Student: The target is a response regulator from Pseudomonadota, with this sequence: MAVKVMIVDDSFMMRMLIADVVKADPDLSVVGDADNGKTAMDRVAGFAPDVVLLDIEMPVMDGLETLKRLKLASRAKVIIVSSVAQVGSPQAMEARRLGAFDVIAKPSGAMSLDLKEKRGSEIVRAVRKAAGLPA

The starting nanobody is: EVQLVESGGGLVKPGGSLRLSCAASGFAVSTYAMFWFRQAPGKEREFVSAISKDGRIYYADSVKGRFTISRDNAKNSLYLQMNSLRAEDTAVYYCVTEDVSASGPRLYWGQGTLVTVSS

Co-folded model of the target and the binder:
């Protein structure tokens, strides 16, 4: 019923923040997470996500390598969520070349509600688009 | 050198209370996310509670309404007030902080303090 979302990010606090944003949408659910690309690859079949939110700067196996492997091993749409992926950046361009559905900025820890809602809305909108839901 | 030293664990009856403390050194508790994790015998470490550097607080569902995380910046310490304790709360409790850098975040763990909830 709900769209199944898996979160891959090496920061525990960031995984909690992103999960909070996703859970706020009743059409979305968080089915699992991973703190690195290798663990993500080990778990993706079991979680069977529809969408993976993937950080590109991780130890062990970086997100671009993880993206390549996910596109071979899973039907999930992959959205890159990154602190370094700005419009026109080499990382954003490479992620799109490798088949990422979208590339968006991470939510900030800023106190401003407007800033947090803006980033949260972008994540939810991207997930909904990837899943074929009204954005 | 980041150091975290937990204290306040012990034996308590079901329904009782304990207050855990974590003395931090090598960093200011106000500048990093701080966590409590726990590990029961034979189980994986599990998340209990967190406080972000900007003061946002999180709890695992199993402890909501019973546990309260707080920090004291002047004493450079993190606390966990545990009320209405149950047998399933028996575990070693760890104070944890997350240092986020360009090469990726790193978790720093204390040595832990044992909480035993038993009749």
């Amino acid at each position: 019923m709900a769209v199944k979302v898996m979160i891959v990010d090496d920061s525990f606090m960031m995984r909690m923040l992103i999960a909070d944003v996703v859970k706020a949408d009743p059409d979305l659910s968080v089915v699992g997470d991973a703190d690195n690309g290798k663990t993500a690859m080990d778990r993706v079949a079991g979680f069977a996500p529809d969408v993976v939110l993937l950080d590109i700067e991780m130890p062990v196996m970086d997100g671009l390598e993880t993206l390549k492997r996910l596109k071979l091993a899973s039907r999930a749409k992959v959205i890159i969520v990154s602190s370094v992926a700005q419009v026109g950046s080499p990382q954003a361009m490479e992620a799109r070349r490798l088949g990422a559905f979208d590339v968006i900025a991470k939510p900030s820890g800023a106190m401003s509600l407007d800033l947090k809602e803006k980033r949260g809305s972008e994540i939810v909108r991207a997930v909904r688009k990837a899943a074929g839901l009204p954005a | 050198e980041v150091q975290l030293v937990e204290s306040g664990g012990g034996l308590v009856k079901p329904g009782g209370s304990l207050r855990l403390s974590c003395a931090a050194s090598g960093f200011a508790v106000s500048t990093y996310a701080m966590f409590w994790f726990r590990q029961a015998p034979g189980k994986e470490r599990e998340f209990v509670s967190a406080i972000s550097k900007d003061g946002r607080i999180y709890y695992a569902d199993s402890v909501k309404g019973r546990f309260t995380i707080s920090r004291d910046n002047a004493k450079n310490s993190l606390y966990l007030q545990m009320n209405s304790l149950r047998a399933e709360d028996t575990a070693v409790y760890y104070c944890v902080t997350e240092d986020v850098s360009a090469s990726g975040p790193r978790l720093y763990w204390g040595q832990g303090t044992l909480v035993t909830v038993s009749s």

Tutor: Every structure and outcome here comes from a computational prediction, and none has been confirmed by experiment.

Student: In the first round, what does A50R do to the nanobody?

Tutor: It ranks worse than the starting design, which remains the parent. The binder's A50 rests against the target's M16, and with arginine there the complex cannot be modelled reliably. A long, charged side chain probably fits poorly against that nonpolar surface.

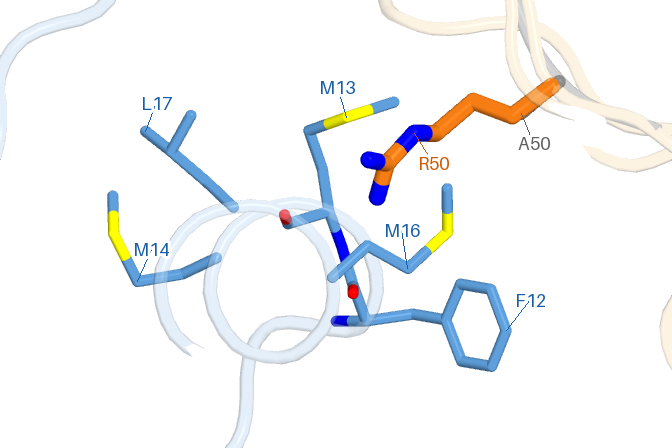
A50R overlaid on the parent's pose, with the old side chain in gray, the new one in orange, and target residues including M13 and M16 in blue. In every panel, a dashed line is a polar contact in that particular model; some don't hold up in repeat predictions, and the text doesn't count them.

Student: What about I51L, next door?

Tutor: The ranking is essentially unchanged, so the parent stays. The binder's I51 has no consistent contact with the target. The leucine variant's placement is uncertain, so it teaches little about packing.

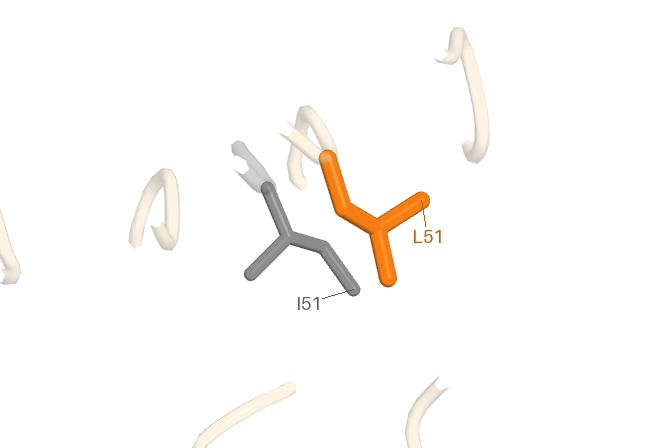
I51L, with no target residue near enough to be drawn.

Student: How does F35W fare in CDR1?

Tutor: The calculation disfavors it. Phenylalanine lies against the target's F12 and M13, whereas the tryptophan variant has no dependable binding geometry. Both are aromatic, so the extra bulk is the likely problem.

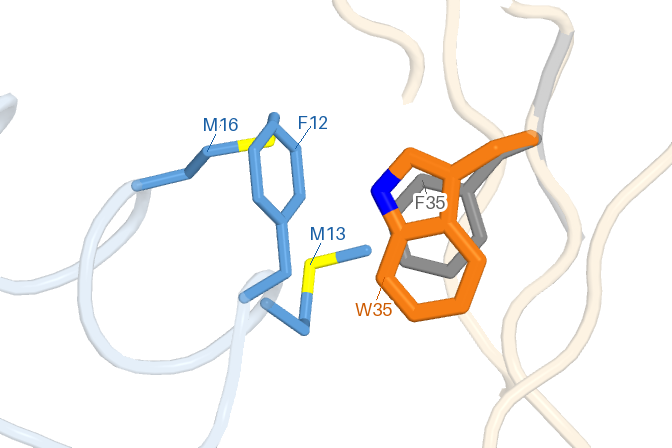
F35W on the parent's pose, beside target F12, M13 and M16.

Student: And E98L in CDR3?

Tutor: The predicted effect is negative. Glutamate hydrogen-bonds to the target's S11 and to the backbone of F12 and M13, at the start of a helix, where exposed backbone NH groups suit a carboxylate. Leucine's side chain cannot accept those bonds, which may be why this variant has no clear placement.

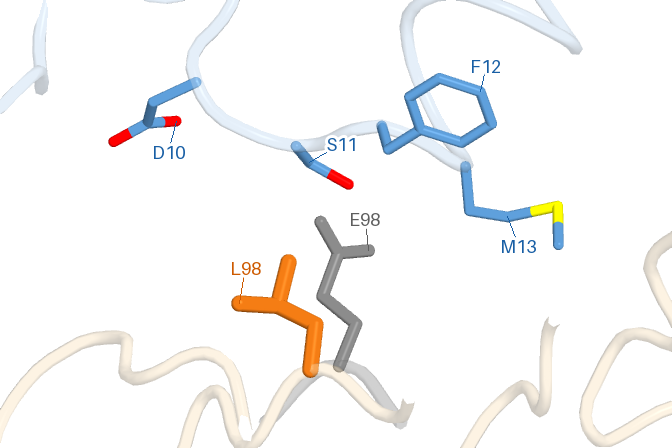
E98L on the parent's pose, with target D10, S11, F12 and M13.

Student: What happens with D54H/R56W/P105M together?

Tutor: The combination ranks worse. In the parent, D54 has no steady partner, R56 leans on the target's K116, and P105 sits against the target's D10 and S11. The variant yields no trustworthy complex, and the blame cannot be assigned to any one mutation.

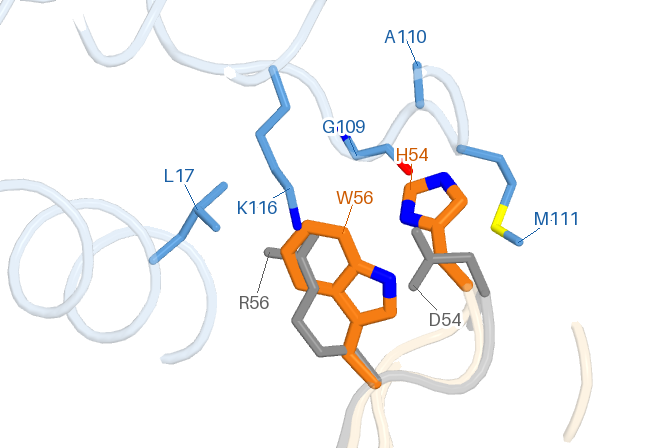
R56W and D54H on the parent's pose, near target L17, A110, M111 and K116.

Student: What does R56Q do alone?

Tutor: Its effect is about neutral, and it is not kept. Arginine puts a positive charge beside the target's positive K116. Glutamine removes that charge but only grazes the lysine, so the lost packing may offset the relief from repulsion.

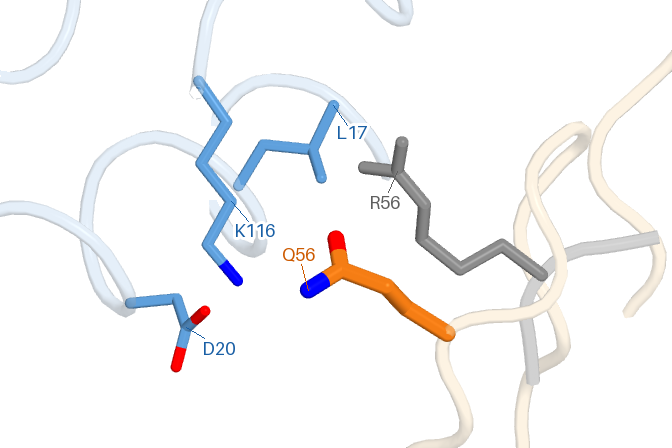
R56Q with target L17, D20 and K116.

Student: Back at position 50, how does A50H compare?

Tutor: It is computed to be unfavorable. Alanine touches the target's M16, while the histidine variant cannot be placed with confidence. Taken with arginine, this suggests little room for large or polar side chains.

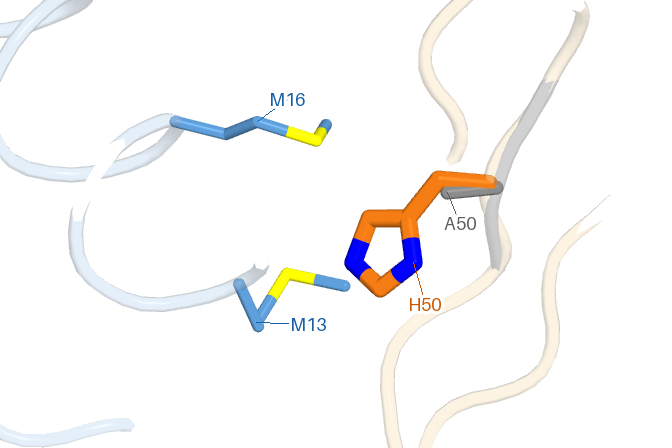
A50H on the parent's pose, next to target M13 and M16.

Student: What is the result for F35L?

Tutor: It ranks better and becomes the parent. Leucine keeps the contacts with the target's F12 and M13, and the binder's A50 and E98 now also pack against M13. Given the tryptophan result, a smaller hydrophobic residue plausibly lets the surfaces settle closer together.

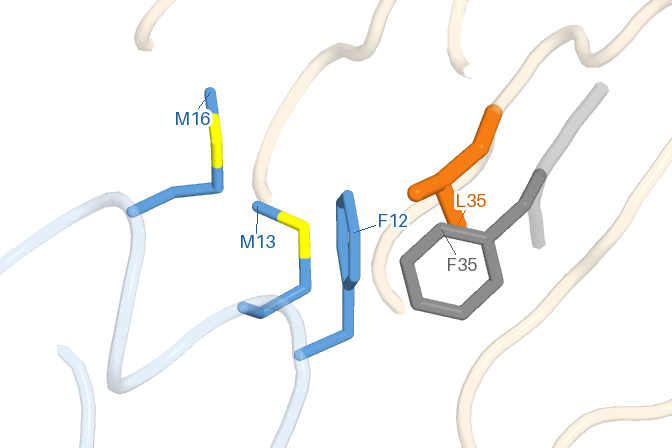
F35L with target F12, M13 and M16.

Student: On that parent, what comes of K53I/R56Y/E98Q?

Tutor: It ranks far worse. The binder's K53 only brushes the target's A110, R56 contacts target L17 and K116, and E98 hydrogen-bonds to target S11 and the F12 backbone. No reliable arrangement emerges for the variant. Losing the charge at the helix start is a reasonable suspect, but this round does not isolate it.

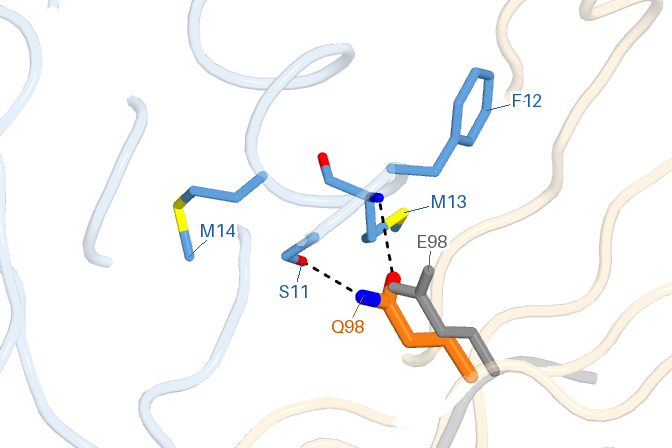
E98Q with target S11, F12, M13 and M14.

Student: How about Y32N/R56W/P105A?

Tutor: This set is favored by the calculation, and all three mutations carry forward. Position 32 makes no steady contact before or after. At 56, tryptophan trades the target's L17 for S112 and L113, and still touches K116 without a like charge. A105 keeps the packing on target D10 and S11 and adds a backbone hydrogen bond to D10, perhaps because alanine has the NH that proline lacks. R56W also appears in a disfavored set, so no single mutation can claim the gain.

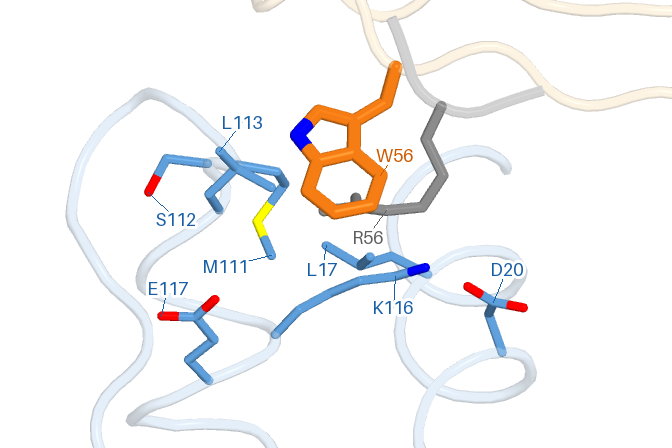
R56W among target residues including L17, S112, L113 and K116.

Student: What does A33I do?

Tutor: The predicted effect is strongly negative. Alanine sits against the target's M13, and with isoleucine the binding mode becomes uncertain. The branched side chain probably crowds the methionine.

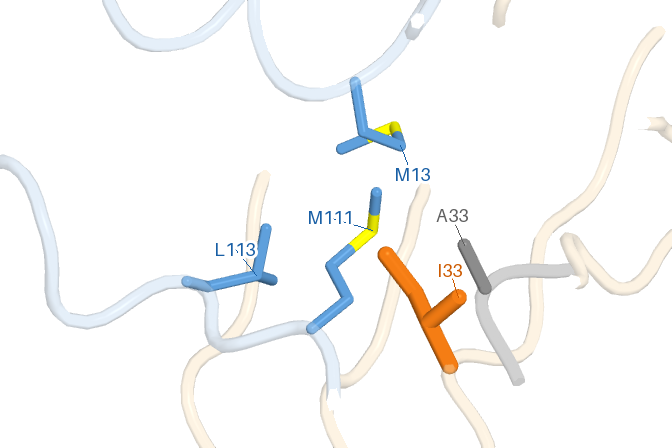
A33I with target M13, M111 and L113.

Student: And D54W in CDR2?

Tutor: That ranks worse. In this parent, aspartate rests on the target's A110, whereas tryptophan only skims G109 and A110. The binder's E98 gains packing against target F12, but the large ring seems to find no useful seat along the target's loop.

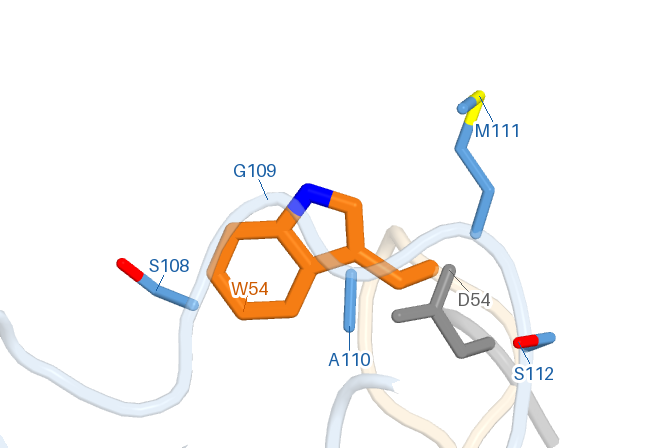
D54W beside the target stretch from S108 to S112.

Student: How does A50I/W56L/E98V turn out?

Tutor: It is heavily disfavored. The parent has A50 against the target's M13, W56 against target S112, L113 and K116, and E98 bonded to the helix start. The variant has no credible docked position. Added bulk at 50 and a lost carboxylate at 98 both echo earlier losses, though their shares here are unknown.

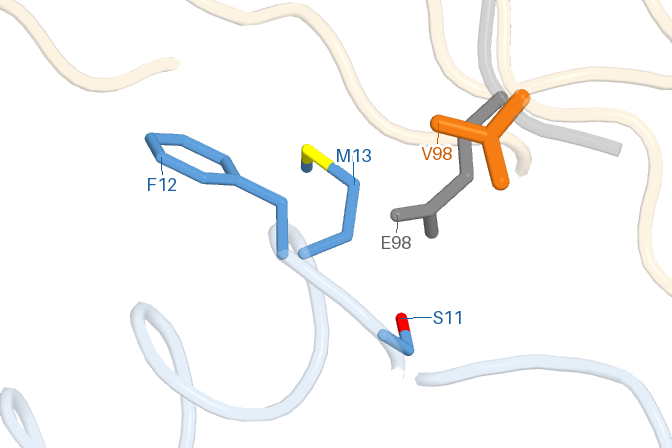
E98V on the parent's pose, with target S11, F12 and M13.

Student: What about V100W/A102L/G104S, all in CDR3?

Tutor: It is computed to be very unfavorable. W100 reaches the target's S11, where valine had no steady contact. L102 loses alanine's faint touch on target E57, and S104 meets target P59, whereas glycine grazed D10. Elsewhere, the binder's D54 gains hydrogen bonds to target S112 and Y58 reaches target L17, but L35 loses target M13. That loss may matter, yet the contacts do not explain so large a drop.

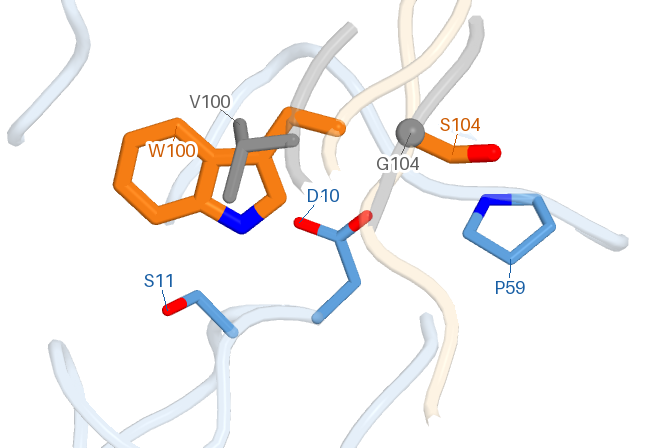
V100W and G104S with target D10, S11 and P59.

Student: What does G104Y do alone?

Tutor: The predicted effect is positive, and the mutation is kept. Where glycine hardly reached the target's D10, tyrosine lies against E57, M58 and P59 of the target, and its broad ring likely helps by covering that loop. The binder's S52 and D54 also gain hydrogen bonds to target S112, though D54 gains these in the previous round too, so its bonds are no guarantee of improvement.

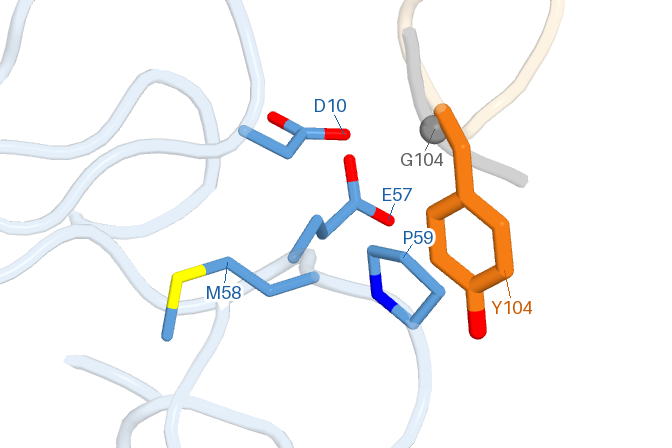
G104Y with target D10, E57, M58 and P59.

Student: Which design is best overall?

Tutor: The one carrying Y32N/F35L/R56W/G104Y/P105A. It ranks far better than the start, and its predicted interface is moderately confident. Its sequence is: EVQLVESGGGLVKPGGSLRLSCAASGFAVSTNAMLWFRQAPGKEREFVSAISKDGWIYYADSVKGRFTISRDNAKNSLYLQMNSLRAEDTAVYYCVTEDVSASYARLYWGQGTLVTVSS

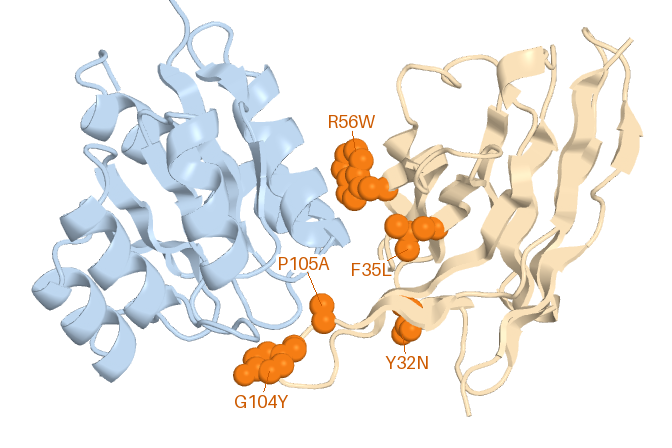
The whole final complex, with the target in pale blue, the binder in pale orange, and side chains that differ from the start as orange spheres.

Student: So what does this target want from a binder?

Tutor: The predictions favor a close hydrophobic fit around the target's helix residues F12, M13 and M16. On the binder, that means small alanines at 33 and 50 and leucine rather than an aromatic ring at 35. The binder's F37, F47 and Y58 complete that surface, though no round tests them. They also favor glutamate at 98, hydrogen-bonding to target S11 and the backbone at the helix start.

Around that core, the best design has tyrosine at 104 against the target's E57 to P59 loop, and small polar S52 and D54 bonding to target S112. It also has W56 against target S112 and A105 bonding through its backbone to target D10, both supported only as part of a set.

The calculation disfavors bulkier residues at 33, 35 and 50, tryptophan at 54, and every variant tried that replaces E98. It favors leaving room for the target's helix, keeping the carboxylate at its start, and adding size selectively at the edge, where a ring has a surface to rest on.